Binder mutations against a DUF3106 domain-containing protein

The target is a DUF3106 domain-containing protein from Alteromonadales.

Target sequence: MKIRFAFLSLFIVVRGAVAASELGPPEGVSEEDWKAYLNLKKDRKAMLKKRFENELRIAPPLPPWKKHPDHQSGSMFWRMGVGEEYLTDYFSVYLKYASDDELKAYKLKYPAPRGWQDWYKEN

Starting minibinder sequence: MSVEESLRAFEETFKRIDEIFERIEDGGASEADVRELEQLFEQLSDLFKELLEVAFSSGGSDREQLLKEVAKFQERMDNDYKFFRRLLSSQ

Computed backbone of the complex, before any changes:
């Protein structure tokens, strides 16, 4: 489909820009500044893992469809602001770091409605 | 451009991208929407570079705070990419 080809081209451009920033510094950014940025990203990942260990494992987060039931999975609420932060910093973190047994129990307690089921497939 | 203006531009740009993605999910996206989406992603890349340069020109806690915001924006760009891949794989 014509739209699919256009999106594939857009994916290549966006992926190329993100990949270039991960492979080396953008033009105009020194190597030392780039390394400082990468260290800050590493520190953020470590902070999120600690959030799981110290908070989310003890008190698992409500899934998005329970926390904010008025917002469908495809809505803009989840793509910016507090909704995006809930997905990236809380829900995804729990799905990523919970043990197989914890995740099995979690999914049984909170069955994913239509629109959210793919979140359980990738974790 | 000021930090506040750049952050506002980021938020507006992401909002517009999200609106176009909603039309894609509904099956109503046009070729004009796709061209605008390309421009919006180029704009995000420019804003990312600009904020990164501003952050490294800043000192102390301002530098650290700005770099955290840039990292969140990069994570959001990565998440939009993953979302788009899921959308494509479902067709």
């Amino acid at each position: 489909m014509k739209i699919r080809f256009a999106f594939l081209s857009l994916f290549i451009v966006v992926r190329g820009a993100v990949a270039a920033s991960e492979l080396g510094p953008p033009e105009g950014v020194s190597e030392e500044d780039w390394k400082a940025y990468l260290n800050l990203k590493k520190d953020r990942k470590a902070m999120l893992k600690k959030r799981f260990e110290n908070e989310l494992r003890i008190a698992p987060p409500l899934p998005p469809w329970k926390k904010h039931p008025d917002h469908q999975s495809g809505s803009m609420f989840w793509r910016m602001g507090v909704g995006e932060e809930y997905l990236t910093d809380y829900f995804s973190v729990y799905l990523k770091y919970a043990s197989d047994d914890e995740l099995k129990a979690y999914k049984l307690k909170y069955p994913a409605p239509r629109g959210w089921q793919d979140w359980y497939k990738e974790n | 451009m000021s930090v506040e203006e750049s952050l506002r531009a980021f938020e507006e740009t992401f909002k517009r991208i999200d609106e176009i993605f909603e039309r894609i999910e509904d099956g109503g996206a046009s070729e004009a929407d796709v061209r605008e989406l390309e421009q919006l992603f180029e704009q995000l890349s420019d804003l990312f570079k600009e904020l990164l340069e501003v952050a490294f020109s800043s000192g102390g806690s301002d530098r650290e705070q700005l770099l955290k915001e840039v990292a969140k924006f990069q994570e959001r760009m990565d998440n939009d990419y993953k979302f788009f891949r899921r959308l494509l794989s479902s067709q």

Nothing here comes from a binding experiment; every structure and effect is predicted.

1. Upon mutations L37R, F41I and K49N in binder helix 2, the complex is predicted to form less readily. Neither this mutant nor the starting design settles into a reliable pose, so contacts cannot explain the decline. The starting design remains the parent sequence.

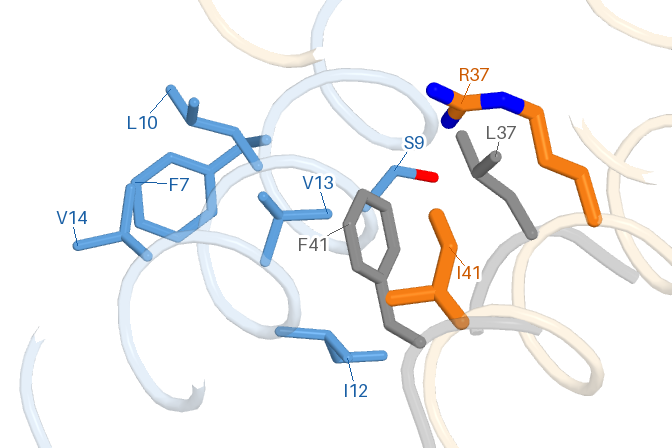
F41I and L37R near target Phe7, Leu10 and Val13, with old side chains gray, new ones orange and target residues blue. Each close-up shows one of several predicted models, with close polar atoms joined by dashes; some don't hold up in repeat predictions, and the text doesn't count them.

2. Under K72D and F84Y in helix 3, the modelled interface becomes neither appreciably stronger nor weaker. One mutation reverses a charge and the other adds a hydroxyl, but the binder's placement remains uncertain. Neither is kept.

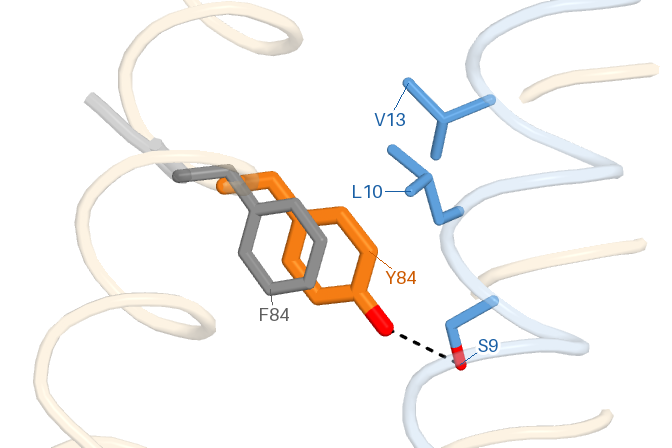
F84Y near target Ser9, Leu10 and Val13, with the old binder superposed on the new pose.

3. For the E22D and Q74E mutant, predicted affinity is higher than that of the parent sequence. A credible pose emerges, with Glu74 in helix 3 hydrogen bonding to target Tyr37 and forming a salt bridge with target Lys41, which neutral glutamine cannot do. Asp22 in helix 1 lies near the like-charged target Asp118, so Glu74 seems the likelier contributor. Both are kept.

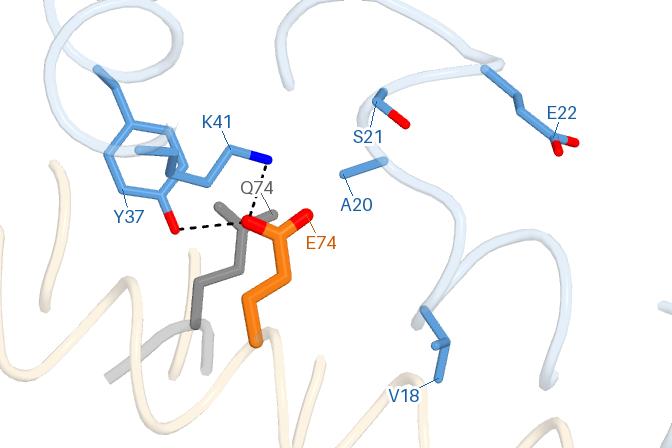
Q74E with target Ser21, Tyr37 and Lys41.

4. Under E53R, A71L and R86N, the computed affinity moves upward. In helix 3, Leu71 extends alanine's contact with target Lys41 to Tyr37, Leu40 and Arg44. Positions 53 and 86 previously only grazed the target; now Arg53 hydrogen bonds to its Glu27 backbone and Asn86 to its Gly115 backbone. The pose also shifts, so credit is hard to assign. All three enter the parent sequence.

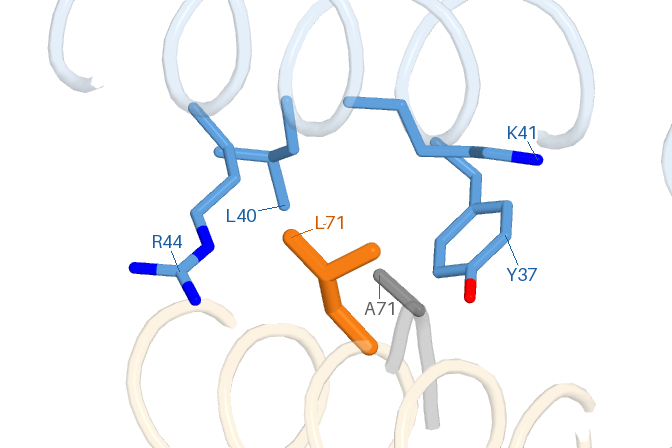
A71L with target Tyr37, Leu40, Lys41 and Arg44.

5. Upon D18I, R76S and F84Y, the modelled complex forms much less readily. Ile18 still rests against target Met76 and Arg79 but loses aspartate's salt bridge to Arg79. Ser76 reduces a salt bridge with target Glu84 to a hydrogen bond. Tyr84 retains phenylalanine's packing and adds hydrogen bonds to the target backbone, so the lost charge pairs are the likelier cause. The mutant is dropped.

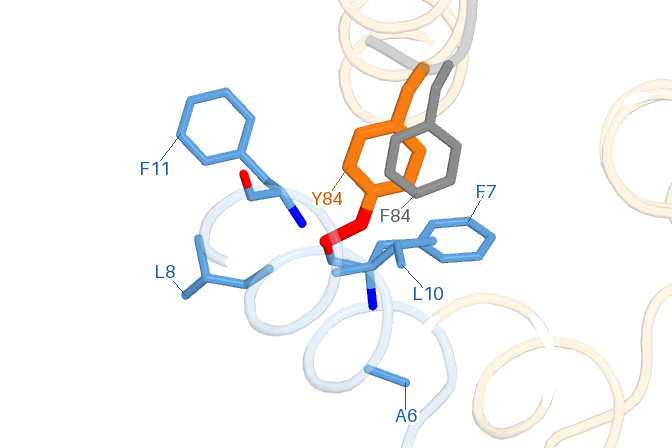
F84Y with target Phe7, Leu10 and Phe11.

6. Under E75N and F84N, the interface is expected to become far weaker. Asn75 gives up glutamate's salt bridge to target Arg44. Phe84 lay against target Phe7, Leu10 and Phe11, whereas the small, polar Asn84 leaves that hydrophobic patch and only brushes target Arg79. Either loss could matter, and the parent sequence stands.

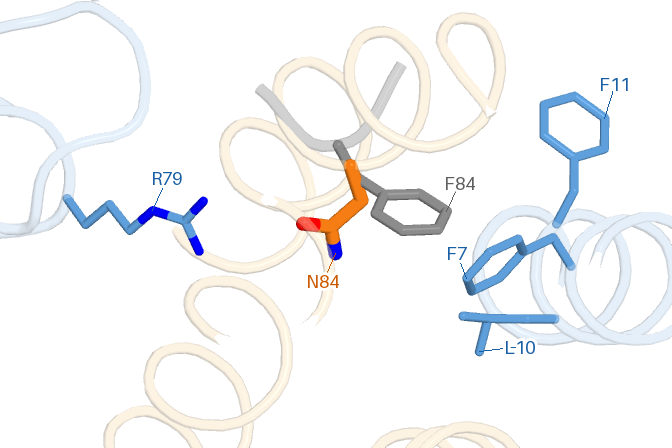
F84N with target Phe7, Leu10, Phe11 and Arg79.

7. With E38D and R63Q, the binder's predicted affinity exceeds that of the parent sequence. Shortening residue 38 in helix 2 removes its contact with target Leu10, and position 63 has no lasting contact before or after. The benefit may be indirect, since binder Asn79 gains packing on target Thr88 and binder Asp80 on target Arg79. Both mutations carry forward.

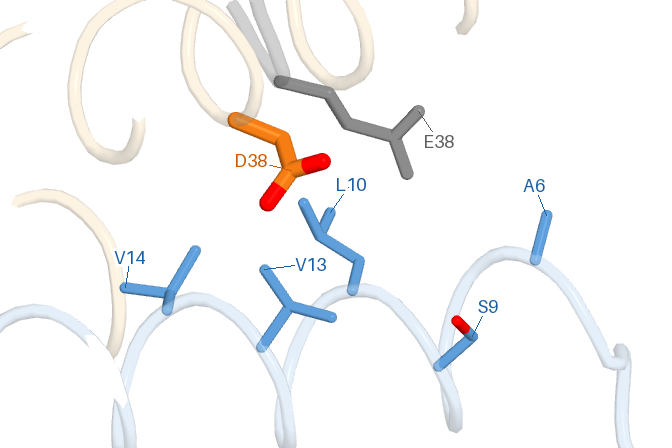
E38D near target Ser9, Leu10 and Val13.

8. Under D38N and F83A, the computed affinity moves sharply downward. Phe83 in helix 3 nestles among target Ser73, Gly74, Trp78, Arg79, Leu87, Trp116 and Trp119; alanine loses all of these, and the pose shifts. Neither residue at position 38 holds a contact, so emptying this aromatic pocket is the probable cause. Both mutations are discarded.

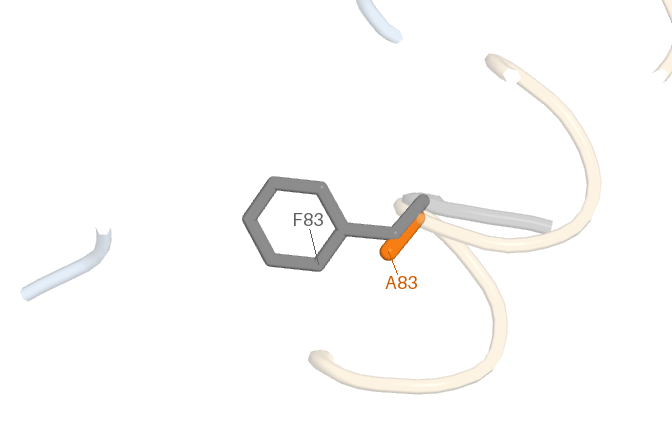
F83A, with the old binder superposed on the new pose and no target residue near enough to show.

9. Upon D38Y and L88W, the complex is predicted to form less readily. Both positions lacked stable contacts, and now Tyr38 lies against target Ser9 and Val13, and Trp88 against target Arg4, Phe7 and Leu8. However, binder Asp22 loses a salt bridge it had acquired with target Arg79, and binder Asn79 and Asp80 lose their recent packing. The added bulk may disturb better contacts elsewhere, and it is not kept.

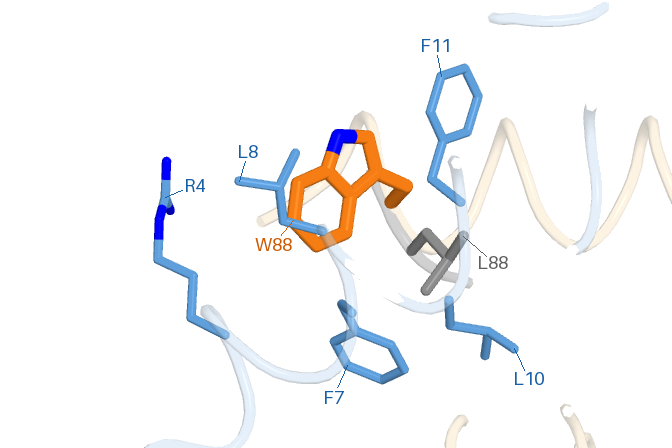
L88W with target Arg4, Phe7 and Leu8.

10. Under D18E, F56Y and K82Y, the modelled interface becomes much weaker. In the parent sequence, Asp18 pairs with target Arg79, Phe56 covers target Val29, Asp33, Ala36 and Tyr37, and Lys82 leans on target Trp119. Although two mutations are conservative, the mutant has no dependable pose, so the culprit cannot be identified. It is set aside.

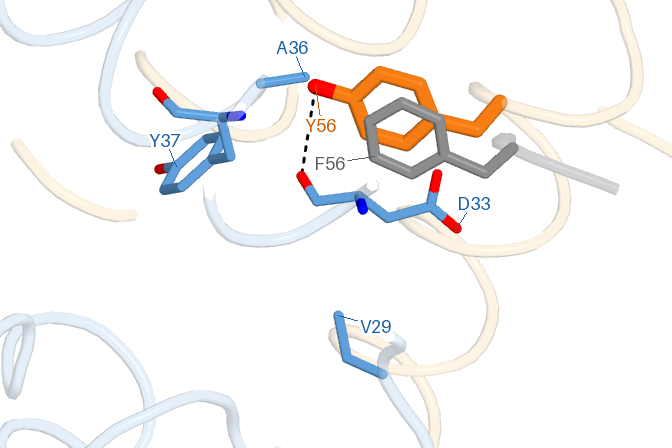
F56Y near target Val29, Asp33, Ala36 and Tyr37.

11. The E42D and F56K mutant's expected affinity is far below that of the parent sequence. Position 42 makes no persistent contact either way. Lys56, in helix 2, keeps only target Asp33 among phenylalanine's partners, and the pose shifts. This largely nonpolar surface probably favors a hydrophobic side chain, consistent with both mutants that add polarity here. Neither mutation is retained.

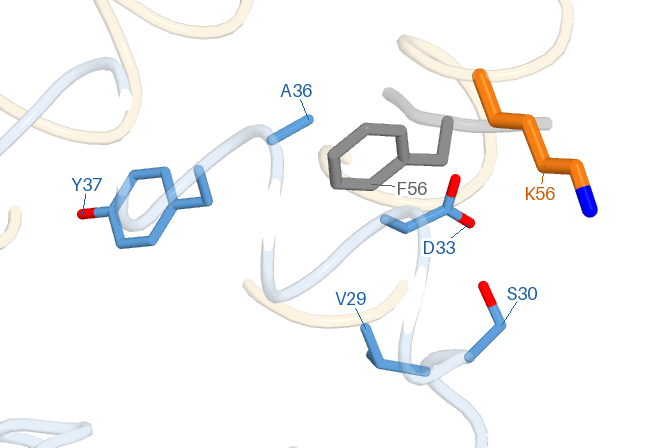
F56K with target Val29, Asp33, Ala36 and Tyr37.

12. Under K49F, R76H and K82Y, the predicted affinity moves downward. Phe49 and Tyr82 preserve the lysines' contacts with target Pro26 and Trp119, respectively, so the rings find no new partners. His76 replaces arginine's salt bridge to target Glu84 with a hydrogen bond. The lost charge may contribute, though the pose also moves. The parent sequence is unchanged.

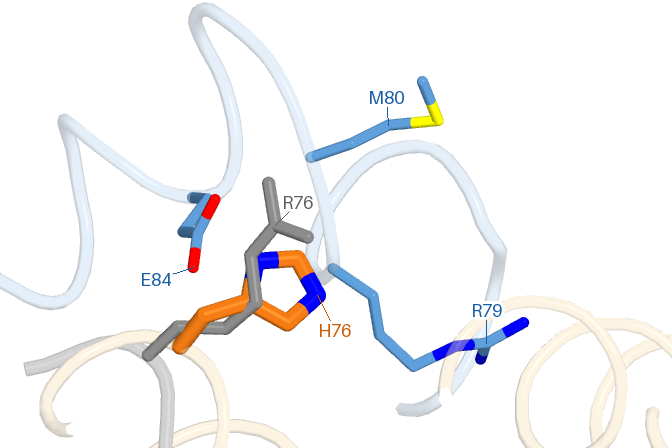
R76H with target Arg79, Met80 and Glu84.

13. Upon F48H, R76K and Y81K, the modelled complex forms about as readily. His48 trades phenylalanine's packing on target Tyr37 for a hydrogen bond. Lys76 loses the salt bridge to target Glu84 but bonds to the target's Arg79 backbone, suggesting that this bridge is dispensable. Lys81 abandons tyrosine's contact with target Val18. Gains and losses may cancel, and none is adopted.

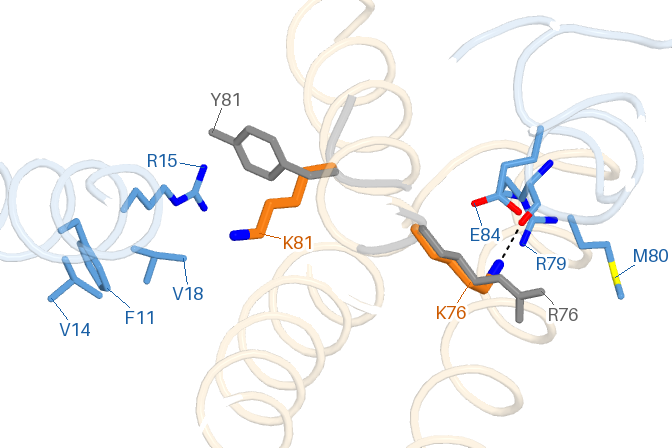
R76K and Y81K near target Val18, Arg79 and Glu84.

14. Under F48H and S90E, the interface is predicted to become stronger. This time His48 both packs against target Tyr37 and hydrogen bonds to it. Near the end of helix 3, Ser90 scarcely reached target Arg114, whereas the longer Glu90 lies along Arg114 and Gly115 and forms backbone hydrogen bonds with that loop. Binder Arg85 also gains a salt bridge to target Asp118. Both mutations are kept.

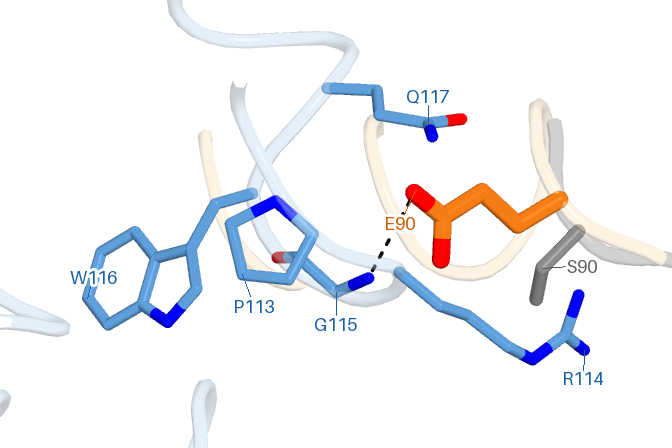
S90E with target Arg114, Gly115 and Trp116.

15. For the K49P, V70A and R76K mutant, computed affinity is higher than that of the parent sequence. Pro49 maintains lysine's contact with target Pro26. Ala70 packs on target Tyr37 as valine did and adds a hydrogen bond through its own backbone, perhaps because the smaller side chain allows a closer approach. Lys76 exchanges packing on target Glu84 for a bond to the target's Arg79 backbone. All three carry forward.

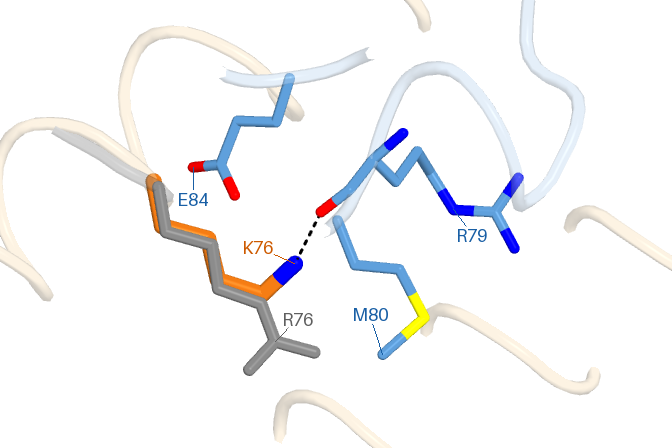
R76K with target Arg79, Met80 and Glu84.

16. Under D22Y, D38Y and R85K, the expected affinity moves steeply downward. Tyr22 packs on target Met76 but forfeits the salt bridge to target Arg79. Asp38 by now pairs with target Arg15, a link that Tyr38 swaps for packing on target Leu10 and Val13. Lys85 keeps the bridge to target Glu122 but loses target Asp118. The new packing apparently cannot repay the broken charge pairs, and the mutant is dropped.

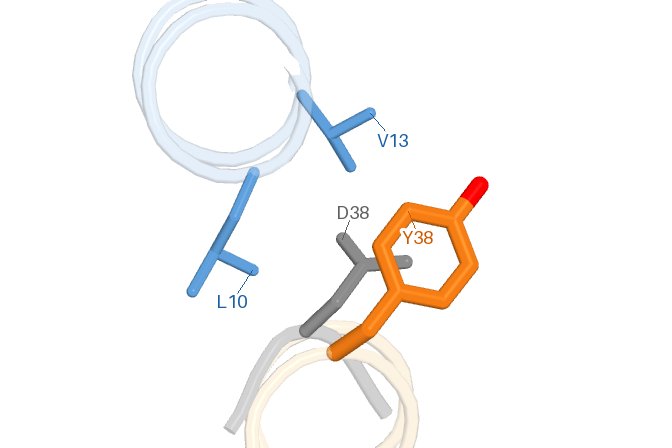
D38Y with target Leu10 and Val13, with the old binder superposed on the new pose.

The best design is mutant 15, which carries E22D, E38D, F48H, K49P, E53R, R63Q, V70A, A71L, Q74E, R76K, R86N and S90E. It has a confidently modelled interface and is predicted to bind far better than the starting design.

Final sequence: MSVEESLRAFEETFKRIDEIFDRIEDGGASEADVRELDQLFEQLSDLHPELLRVAFSSGGSDQEQLLKEALKFEEKMDNDYKFFRNLLSEQ

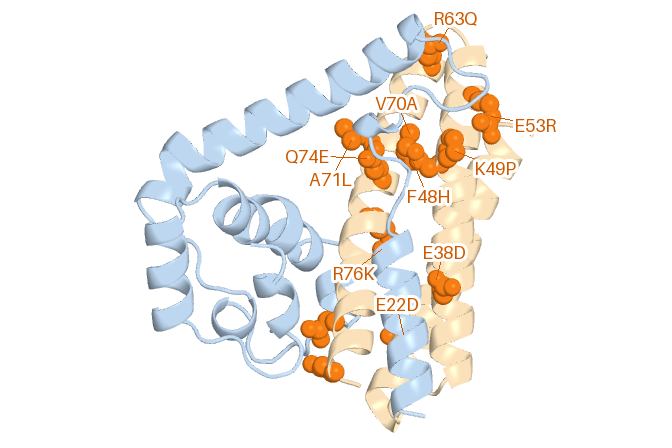
The final complex, with the target pale blue, the binder pale orange and side chains that differ from the start as orange spheres.

Although no mutation is tested alone, the predictions favor hydrophobic anchors: binder Phe83 among the target's tryptophans, Phe56 over target Val29, Ala36 and Tyr37, Leu71 against target Leu40, and Phe84 on the target's N-terminal helix. Around target Tyr37, they favor hydrogen bonds from binder His48, Glu74 and the backbone of a small residue at position 70.

They also favor complementary charges: acidic binder residues 18 and 22 for target Arg79, 38 for target Arg15, and 74 and 75 for target Lys41 and Arg44, with binder Arg85 facing target Asp118 and Glu122. Polar binder residues Arg53, Lys76, Asn86 and Glu90 suit the target's exposed backbone. The changes to avoid, by these predictions, are shrinking the phenylalanine anchors or making them polar, and trading salt bridges for bulky side chains merely to add packing.